Engineer: The target is the Fe2+ or Zn2+ uptake regulation protein from Mucilaginibacter sp. X5P1: MKTFYFSPAPELPATFTGYCELHKYPLSVKKMYIVEQVLKMKATTDLDTLRNNVGQYCSGVSKSSVYQVLQWMIENGFVQKNINGHAQKVLYSPLGNRTSQ

The starting antibody Fv is: VH: DVQLQESGPSLVKPSQTLSLTCSVTGDSITTDTWSWIRKFPGNRLEYMGYVSTSGRTYYNPSLKSRISITRDTSKNQYYLDLNSVTTEDTATYYCANWSGPYWGQGTLVTVSA VL: DIVLTQSPATLSVTPGNSVSLSCRASQSVEDFLHWYQQKSHESPRLLIKAASKLNSGIPSRFSGSGSGTDFTLSINSVETEDFGMYFCQQVDTLNRTFGGGTKLEIK

Structure prediction before any mutation:
């Protein structure tokens, strides 16, 4: 099934890559694969599911790497972190493009 | 298996545009990202850039003002245009897929008056 | 850009002996590093992907190790067909830079 360690080059919106350049957030290819999967989320998703989704495109990506990218994206308004109070499960959802300063 | 073949002129004059074609067989070029890489005399390899699955491009910053990579999905080909060449652009040019492991055979392009 | 420094520049070896080739990155690329072999008048041949994963069809005498900034390609019991150039390539940036190469030649 997954015969590649590095699937086709990740593609990010120009507004996102422009934001990263402006705020001096370096985008490695690994981070770009993570961001690509995060921005493609259609529903609220947990960390394990996100890591598994990224792993289909880049099998060497750790859960820690995904978490670190998510934290930056939350801090910069691209991702919303939600906690399900009853299940104590941390969930993530995308917030459209953001240009806050 | 996927096969790549470079084609184009072997001699280009300074200040002209170097134009190469990569013909891909065995898979559609819409399923991967496709690169150009060159090897200078003295065995130095330089990554030049790519065209993505959606047709977006990336260019090595050292070439950005001079390079264009395009594709024609109906011919299953992608292209390199390098403008305003000098003798320092003399190299063997390779096409290759991003996800590996396929490379063309390479084509030597000499830039000379 | 990430600079890859390969050493030694030339390595002379008698067939049957084992060798190790070094690639050092100017910043961490984790395991996003490939190794290529290139013989005269041929295209590069992918040997190792992701620092340590042997590419399909490559003899098991080739192996890769390392992560971060220090990487090694090892050839156990060099054969006459192994002489040529060896390049590392980092694939952690879109500008997928190559090392300067190591020439493996017969002693």

How does it sit?

Analyst: VH lies along the target's Phe6 to Leu12 loop, while VL meets Tyr5, Cys58 and the helix carrying Val29, Lys30 and Met32. Binder residues are marked VH or VL, unmarked ones are the target's, and numbering is sequential along each chain. All structures and binding changes here are computed predictions, not observations. Each round builds on the best design so far, the reference.

Engineer: Take tryptophan in place of VL Phe32, which rests against Lys30 and Cys58, and serine in place of VL Thr93, which grazes Val29. Is that a stronger binder?

Analyst: No, predicted equivalent, so the reference stays. Tryptophan also reaches Phe6, Val29 and Tyr33, without evident benefit.

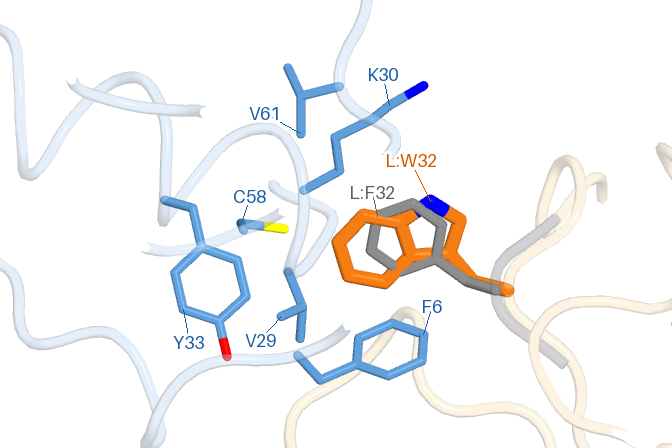
Tryptophan (orange) in place of VL Phe32 (gray), with target residues including Phe6, Lys30 and Tyr33 in blue. The close-ups each come from a single predicted structure, whose polar contacts are dashed; the discussion ignores those that don't recur across predictions.

Engineer: VH Thr33 and VH Arg56 hydrogen-bond to the backbone of Ala9 and Leu12, respectively. With isoleucine and tyrosine in their places, is it an improvement or a regression?

Analyst: A large predicted regression. No reliable pose emerges, but isoleucine lacks threonine's hydroxyl and tyrosine lacks arginine's charge, so lost polar contacts are plausible.

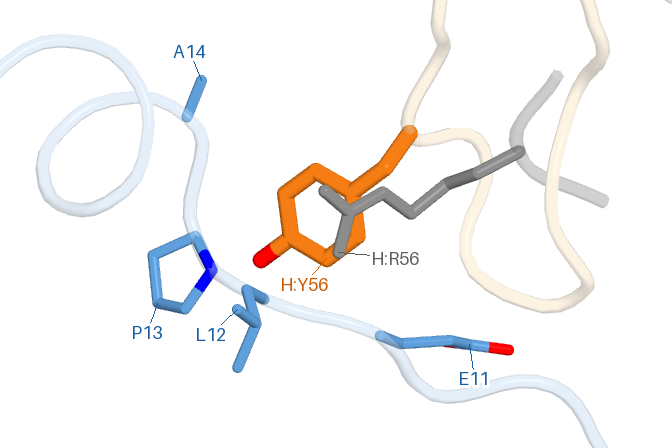
Tyrosine in place of VH Arg56, with Glu11 and Leu12.

Engineer: VH Tyr50 leans on Ala9, and VH Ser52 hydrogen-bonds to Glu11. What do phenylalanine and threonine in their places do to affinity?

Analyst: Predicted affinity holds steady, and neither is kept. Phenylalanine only brushes Ala9, while threonine's hydroxyl preserves the Glu11 bond.

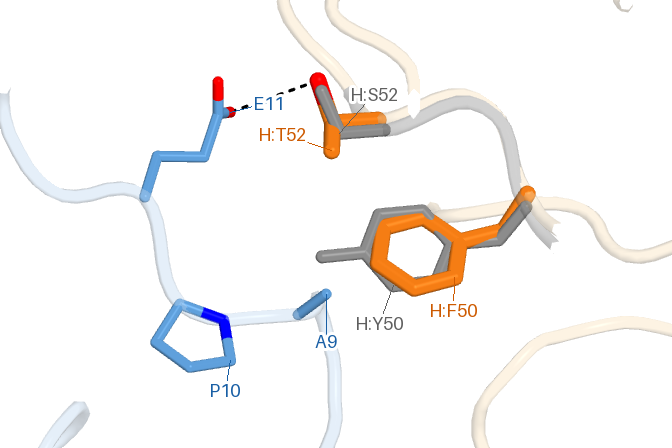
Phenylalanine in place of VH Tyr50 and threonine in place of VH Ser52, with Ala9 and Glu11.

Engineer: VH Trp98 bonds to Ser7's backbone and covers Pro8 and Ala9; VH Ser99 contacts Phe6 and Ser7. Are tyrosine and arginine in their places a gain or a loss?

Analyst: Seemingly a large loss, as modelled. The pose is uncertain; the smaller ring or the long, charged arginine may fit this loop poorly.

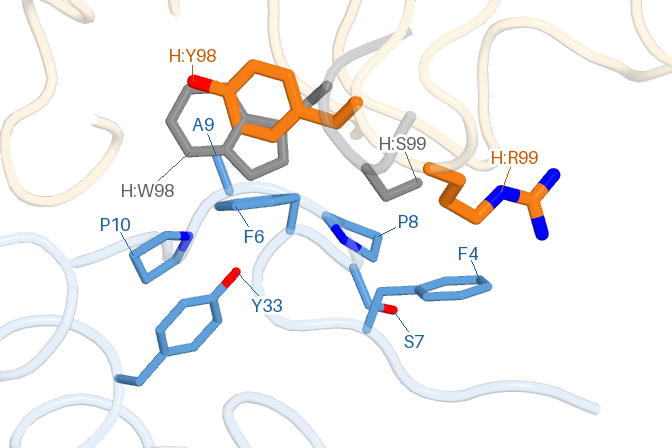
Tyrosine in place of VH Trp98 and arginine in place of VH Ser99, with Phe6 through Pro10.

Engineer: Consider aspartate in place of VH Pro101, which has no steady contact, and serine in place of VL Asp92, whose backbone bonds to Val29's. Better, worse or the same?

Analyst: Predicted better, making this the reference. The Val29 bond persists, and VH Asp101 makes no steady contact. Elsewhere, VH Asp32 bonds to Ser7 as VH Trp98 loses its bond there, VH Thr33 meets Pro8, and VH Arg56 forms a salt bridge with Glu11. The benefit may be indirect.

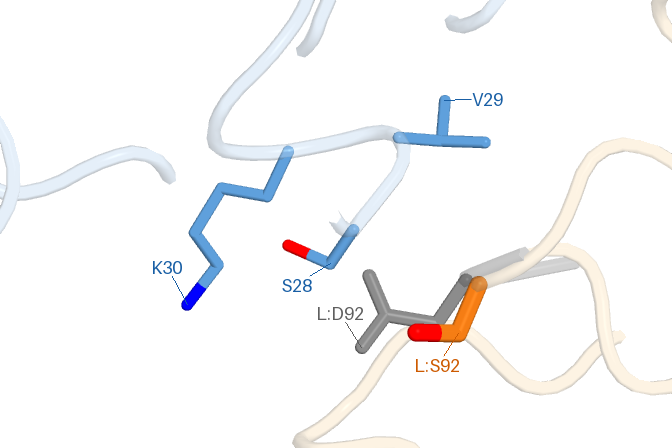
Serine in place of VL Asp92, with Ser28, Val29 and Lys30.

Engineer: VH Ser52 bonds to Glu11, and VL Phe32 now nestles among Phe6, Val29, Lys30 and Cys58. Do arginine and glutamine in their places outperform the reference?

Analyst: No, they are predicted to underperform badly. Without a dependable pose, crowding by arginine and lost aromatic packing are only guesses.

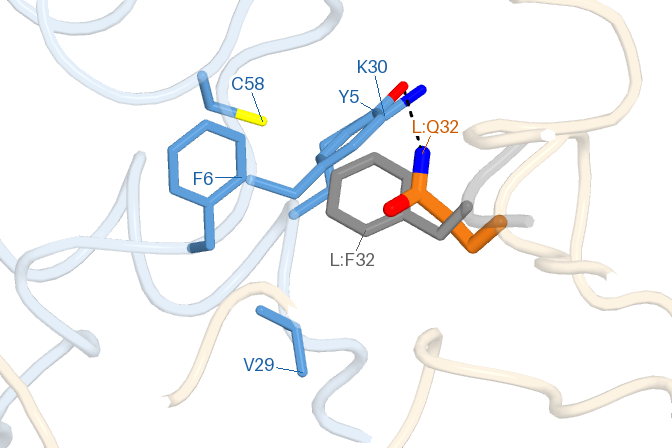
Glutamine in place of VL Phe32, with Phe6, Val29, Lys30 and Cys58.

Engineer: Is binding stronger with tyrosine in place of that same VL Phe32, plus arginine in place of VH Tyr102, which skims Lys2?

Analyst: No, predicted far weaker. Tyrosine loses Val29 and Cys58, arginine finds no steady partner, and the Glu11 salt bridge disappears. The added hydroxyl may suit this largely nonpolar patch poorly, though either swap could be responsible.

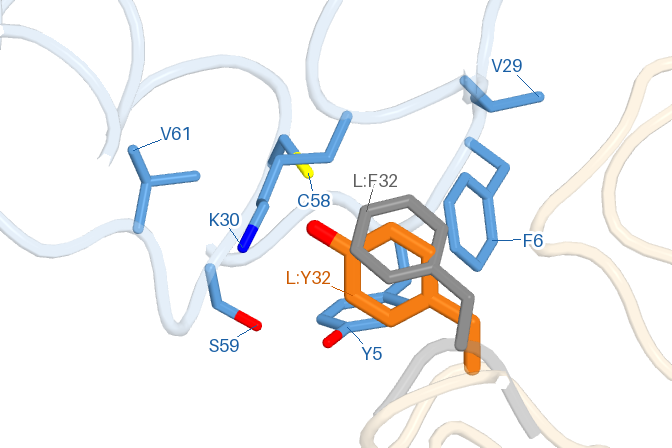
Tyrosine in place of VL Phe32, with Phe6, Val29, Lys30 and Cys58.

Engineer: VH Thr53 sits against Pro8, and VL Val91 grazes Val29. Are serine and phenylalanine in their places an improvement or a regression?

Analyst: Neither; predicted binding is on par, so the reference stands. Serine loosens from Pro8, and phenylalanine meets Phe6 as VL His34 leaves it, perhaps an even trade.

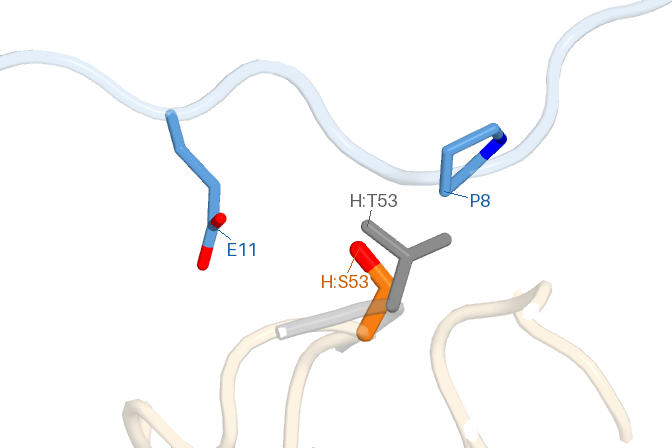
Serine in place of VH Thr53, with Pro8 and Glu11.

Engineer: VH Thr31 brushes Pro8, as VH Tyr102 does Lys2. What do serine and phenylalanine in their places do to affinity?

Analyst: Nothing meaningful is predicted, and neither is kept. Both faint contacts vanish, suggesting they matter little.

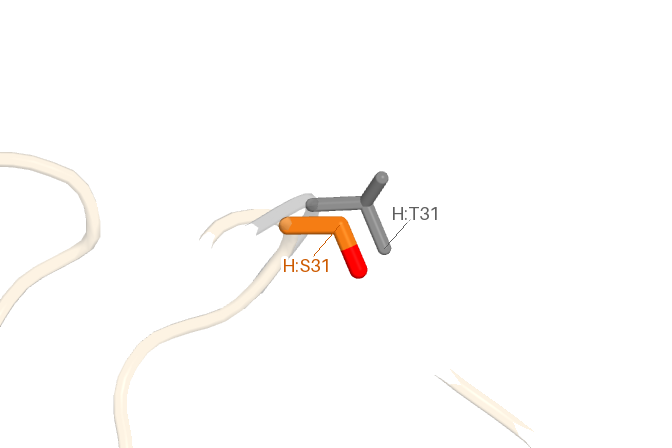
Serine in place of VH Thr31, with no target residue close enough to draw.

Engineer: Now take phenylalanine in place of both VH Tyr102 and VL Val91, with their faint contacts. Add asparagine in place of VH Tyr58 and leucine in place of VL Asn95, which touch nothing steadily. Gain or loss?

Analyst: A predicted gain, and all four join the reference. VH Phe102 packs against Phe4 and VL Phe91 against Phe6, while the other two remain out of contact. VL Leu94 adds Pro10 and Val29. Aromatic packing may help, but each phenylalanine also appears in a neutral round, so credit belongs to the combination.

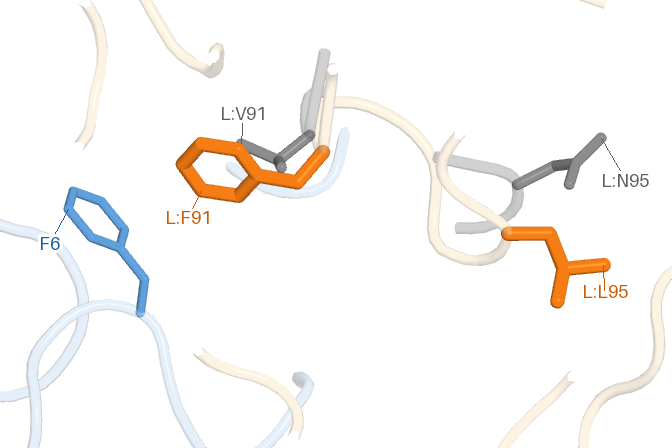
Phenylalanine in place of VL Val91 and leucine in place of VL Asn95, with Phe6.

Engineer: VH Ser54 bonds to Glu11, and VL Leu94 touches Pro10, Val29 and Met32. Are histidine and phenylalanine in their places better, worse or the same?

Analyst: Predicted far worse. Histidine keeps the bond, but phenylalanine merely grazes Val29, and VH Arg56 releases Leu12. A rigid ring probably fits less well than branched leucine.

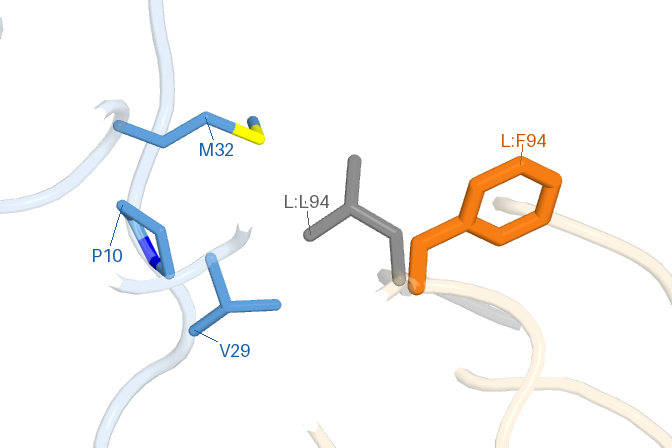
Phenylalanine in place of VL Leu94, with Pro10, Val29 and Met32.

Engineer: Neither VL Asp31 nor VL Arg96 has a steady contact. Do tyrosine and glutamine in their places outperform the reference?

Analyst: Yes, in the prediction, and both carry forward. Tyrosine hydrogen-bonds to the backbone of Ser59 and Val61 and lies against Ser59 and Gly60; glutamine stays unengaged. Reaching this loop likely helps, though the swaps aren't separated.

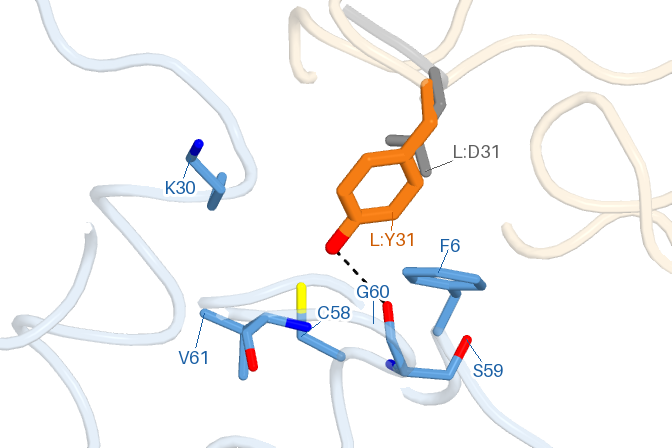
Tyrosine in place of VL Asp31, with Ser59, Gly60 and Val61.

Engineer: Suppose aspartate returns in place of that VL Tyr31, and valine in place of VL Phe91, on Phe6. Add valine in place of VH Asp101, now against Phe4, and tyrosine in place of VL Ser92, bonded to Val29. Stronger?

Analyst: No, predicted weaker. VL Asp31 manages only a Ser59 bond, and VH Val101 leaves Phe4. VL Val91 still meets Phe6 and VL Tyr92 adds Ser28, apparently without compensating.

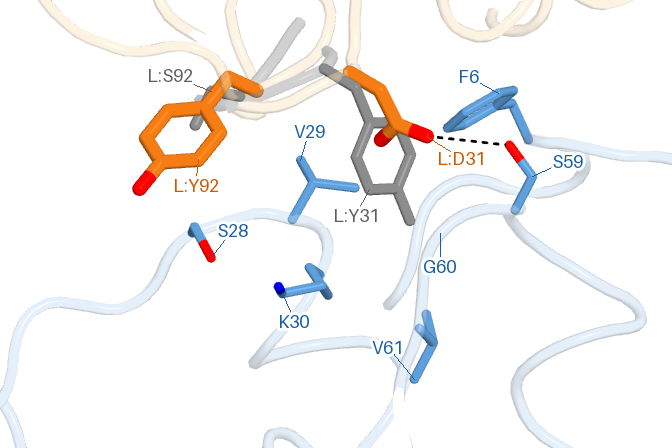
Aspartate in place of VL Tyr31 and tyrosine in place of VL Ser92, with Ser28, Val29 and Ser59.

Engineer: Take proline in place of VH Asp32, bonded to Ser7, and glutamate in place of VH Asp101, on Phe4. Add threonine in place of VL Ser92, bonded to Val29, and isoleucine in place of VL Leu94, on Pro10 and Met32. Improvement or regression?

Analyst: A predicted regression. The VL contacts survive, but proline loses the Ser7 bond and glutamate scarcely meets Phe4, tentatively implicating the VH swaps.

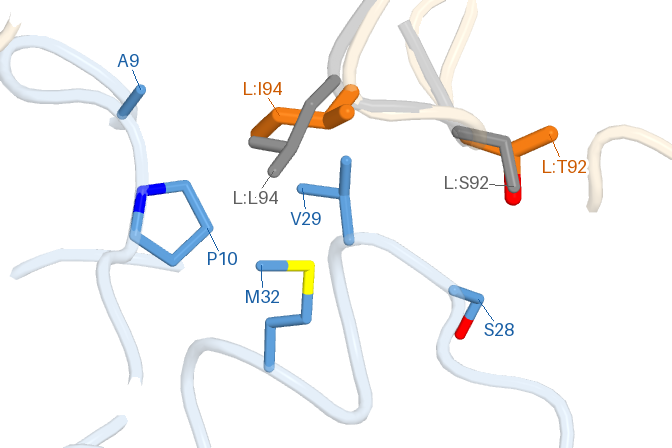
Threonine in place of VL Ser92 and isoleucine in place of VL Leu94, with Pro10, Val29 and Met32.

Engineer: What happens to affinity with methionine in place of VL Phe91, on Phe6, and tyrosine in place of VL Ser92, bonded to Val29?

Analyst: Predicted affinity falls. Methionine loses Phe6, and VL Phe32 loses Val29. Tyrosine keeps the backbone bond and adds Ser28, yet features in another losing round, so either its bulk or the missing phenylalanine could be responsible.

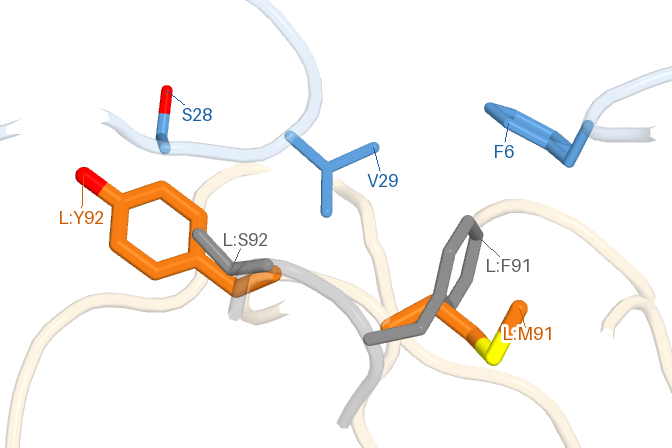
Methionine in place of VL Phe91 and tyrosine in place of VL Ser92, with Phe6, Ser28 and Val29.

Engineer: Which design is best overall?

Analyst: The one carrying VH Asn58, VH Asp101, VH Phe102, VL Tyr31, VL Phe91, VL Ser92, VL Leu95 and VL Gln96, predicted to bind far better than the start: VH: DVQLQESGPSLVKPSQTLSLTCSVTGDSITTDTWSWIRKFPGNRLEYMGYVSTSGRTNYNPSLKSRISITRDTSKNQYYLDLNSVTTEDTATYYCANWSGDFWGQGTLVTVSA VL: DIVLTQSPATLSVTPGNSVSLSCRASQSVEYFLHWYQQKSHESPRLLIKAASKLNSGIPSRFSGSGSGTDFTLSINSVETEDFGMYFCQQFSTLLQTFGGGTKLEIK

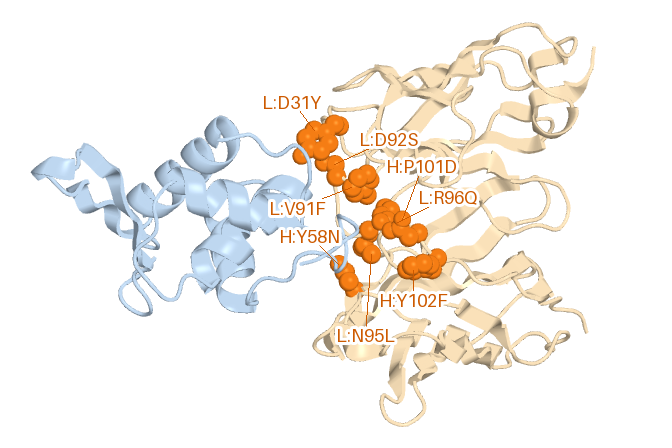
The final complex, target pale blue and binder pale orange, with changed side chains as orange spheres.

Engineer: What does this target want from a binder?

Analyst: The predictions favor polar partners along Ser7 to Leu12: VH Asp32, VH Thr33, small hydroxyl groups at VH 52 and VH 54, and positively charged VH Arg56. They favor aromatic rings around Phe4 and Phe6, from VH Trp98, VH Phe102, VL Phe32 and VL Phe91. Elsewhere, they favor VL Tyr31 against the Ser59 loop, VL Glu30 opposite Lys30, small VL Ser92 beside Val29, and a branched aliphatic side chain at VL 94.

They disfavor designs with glutamine or tyrosine at VL 32, rings at VL 92 or VL 94, or arginine at VH 52 or VH 99. Because the swaps come in groups, each single-position preference remains an inference.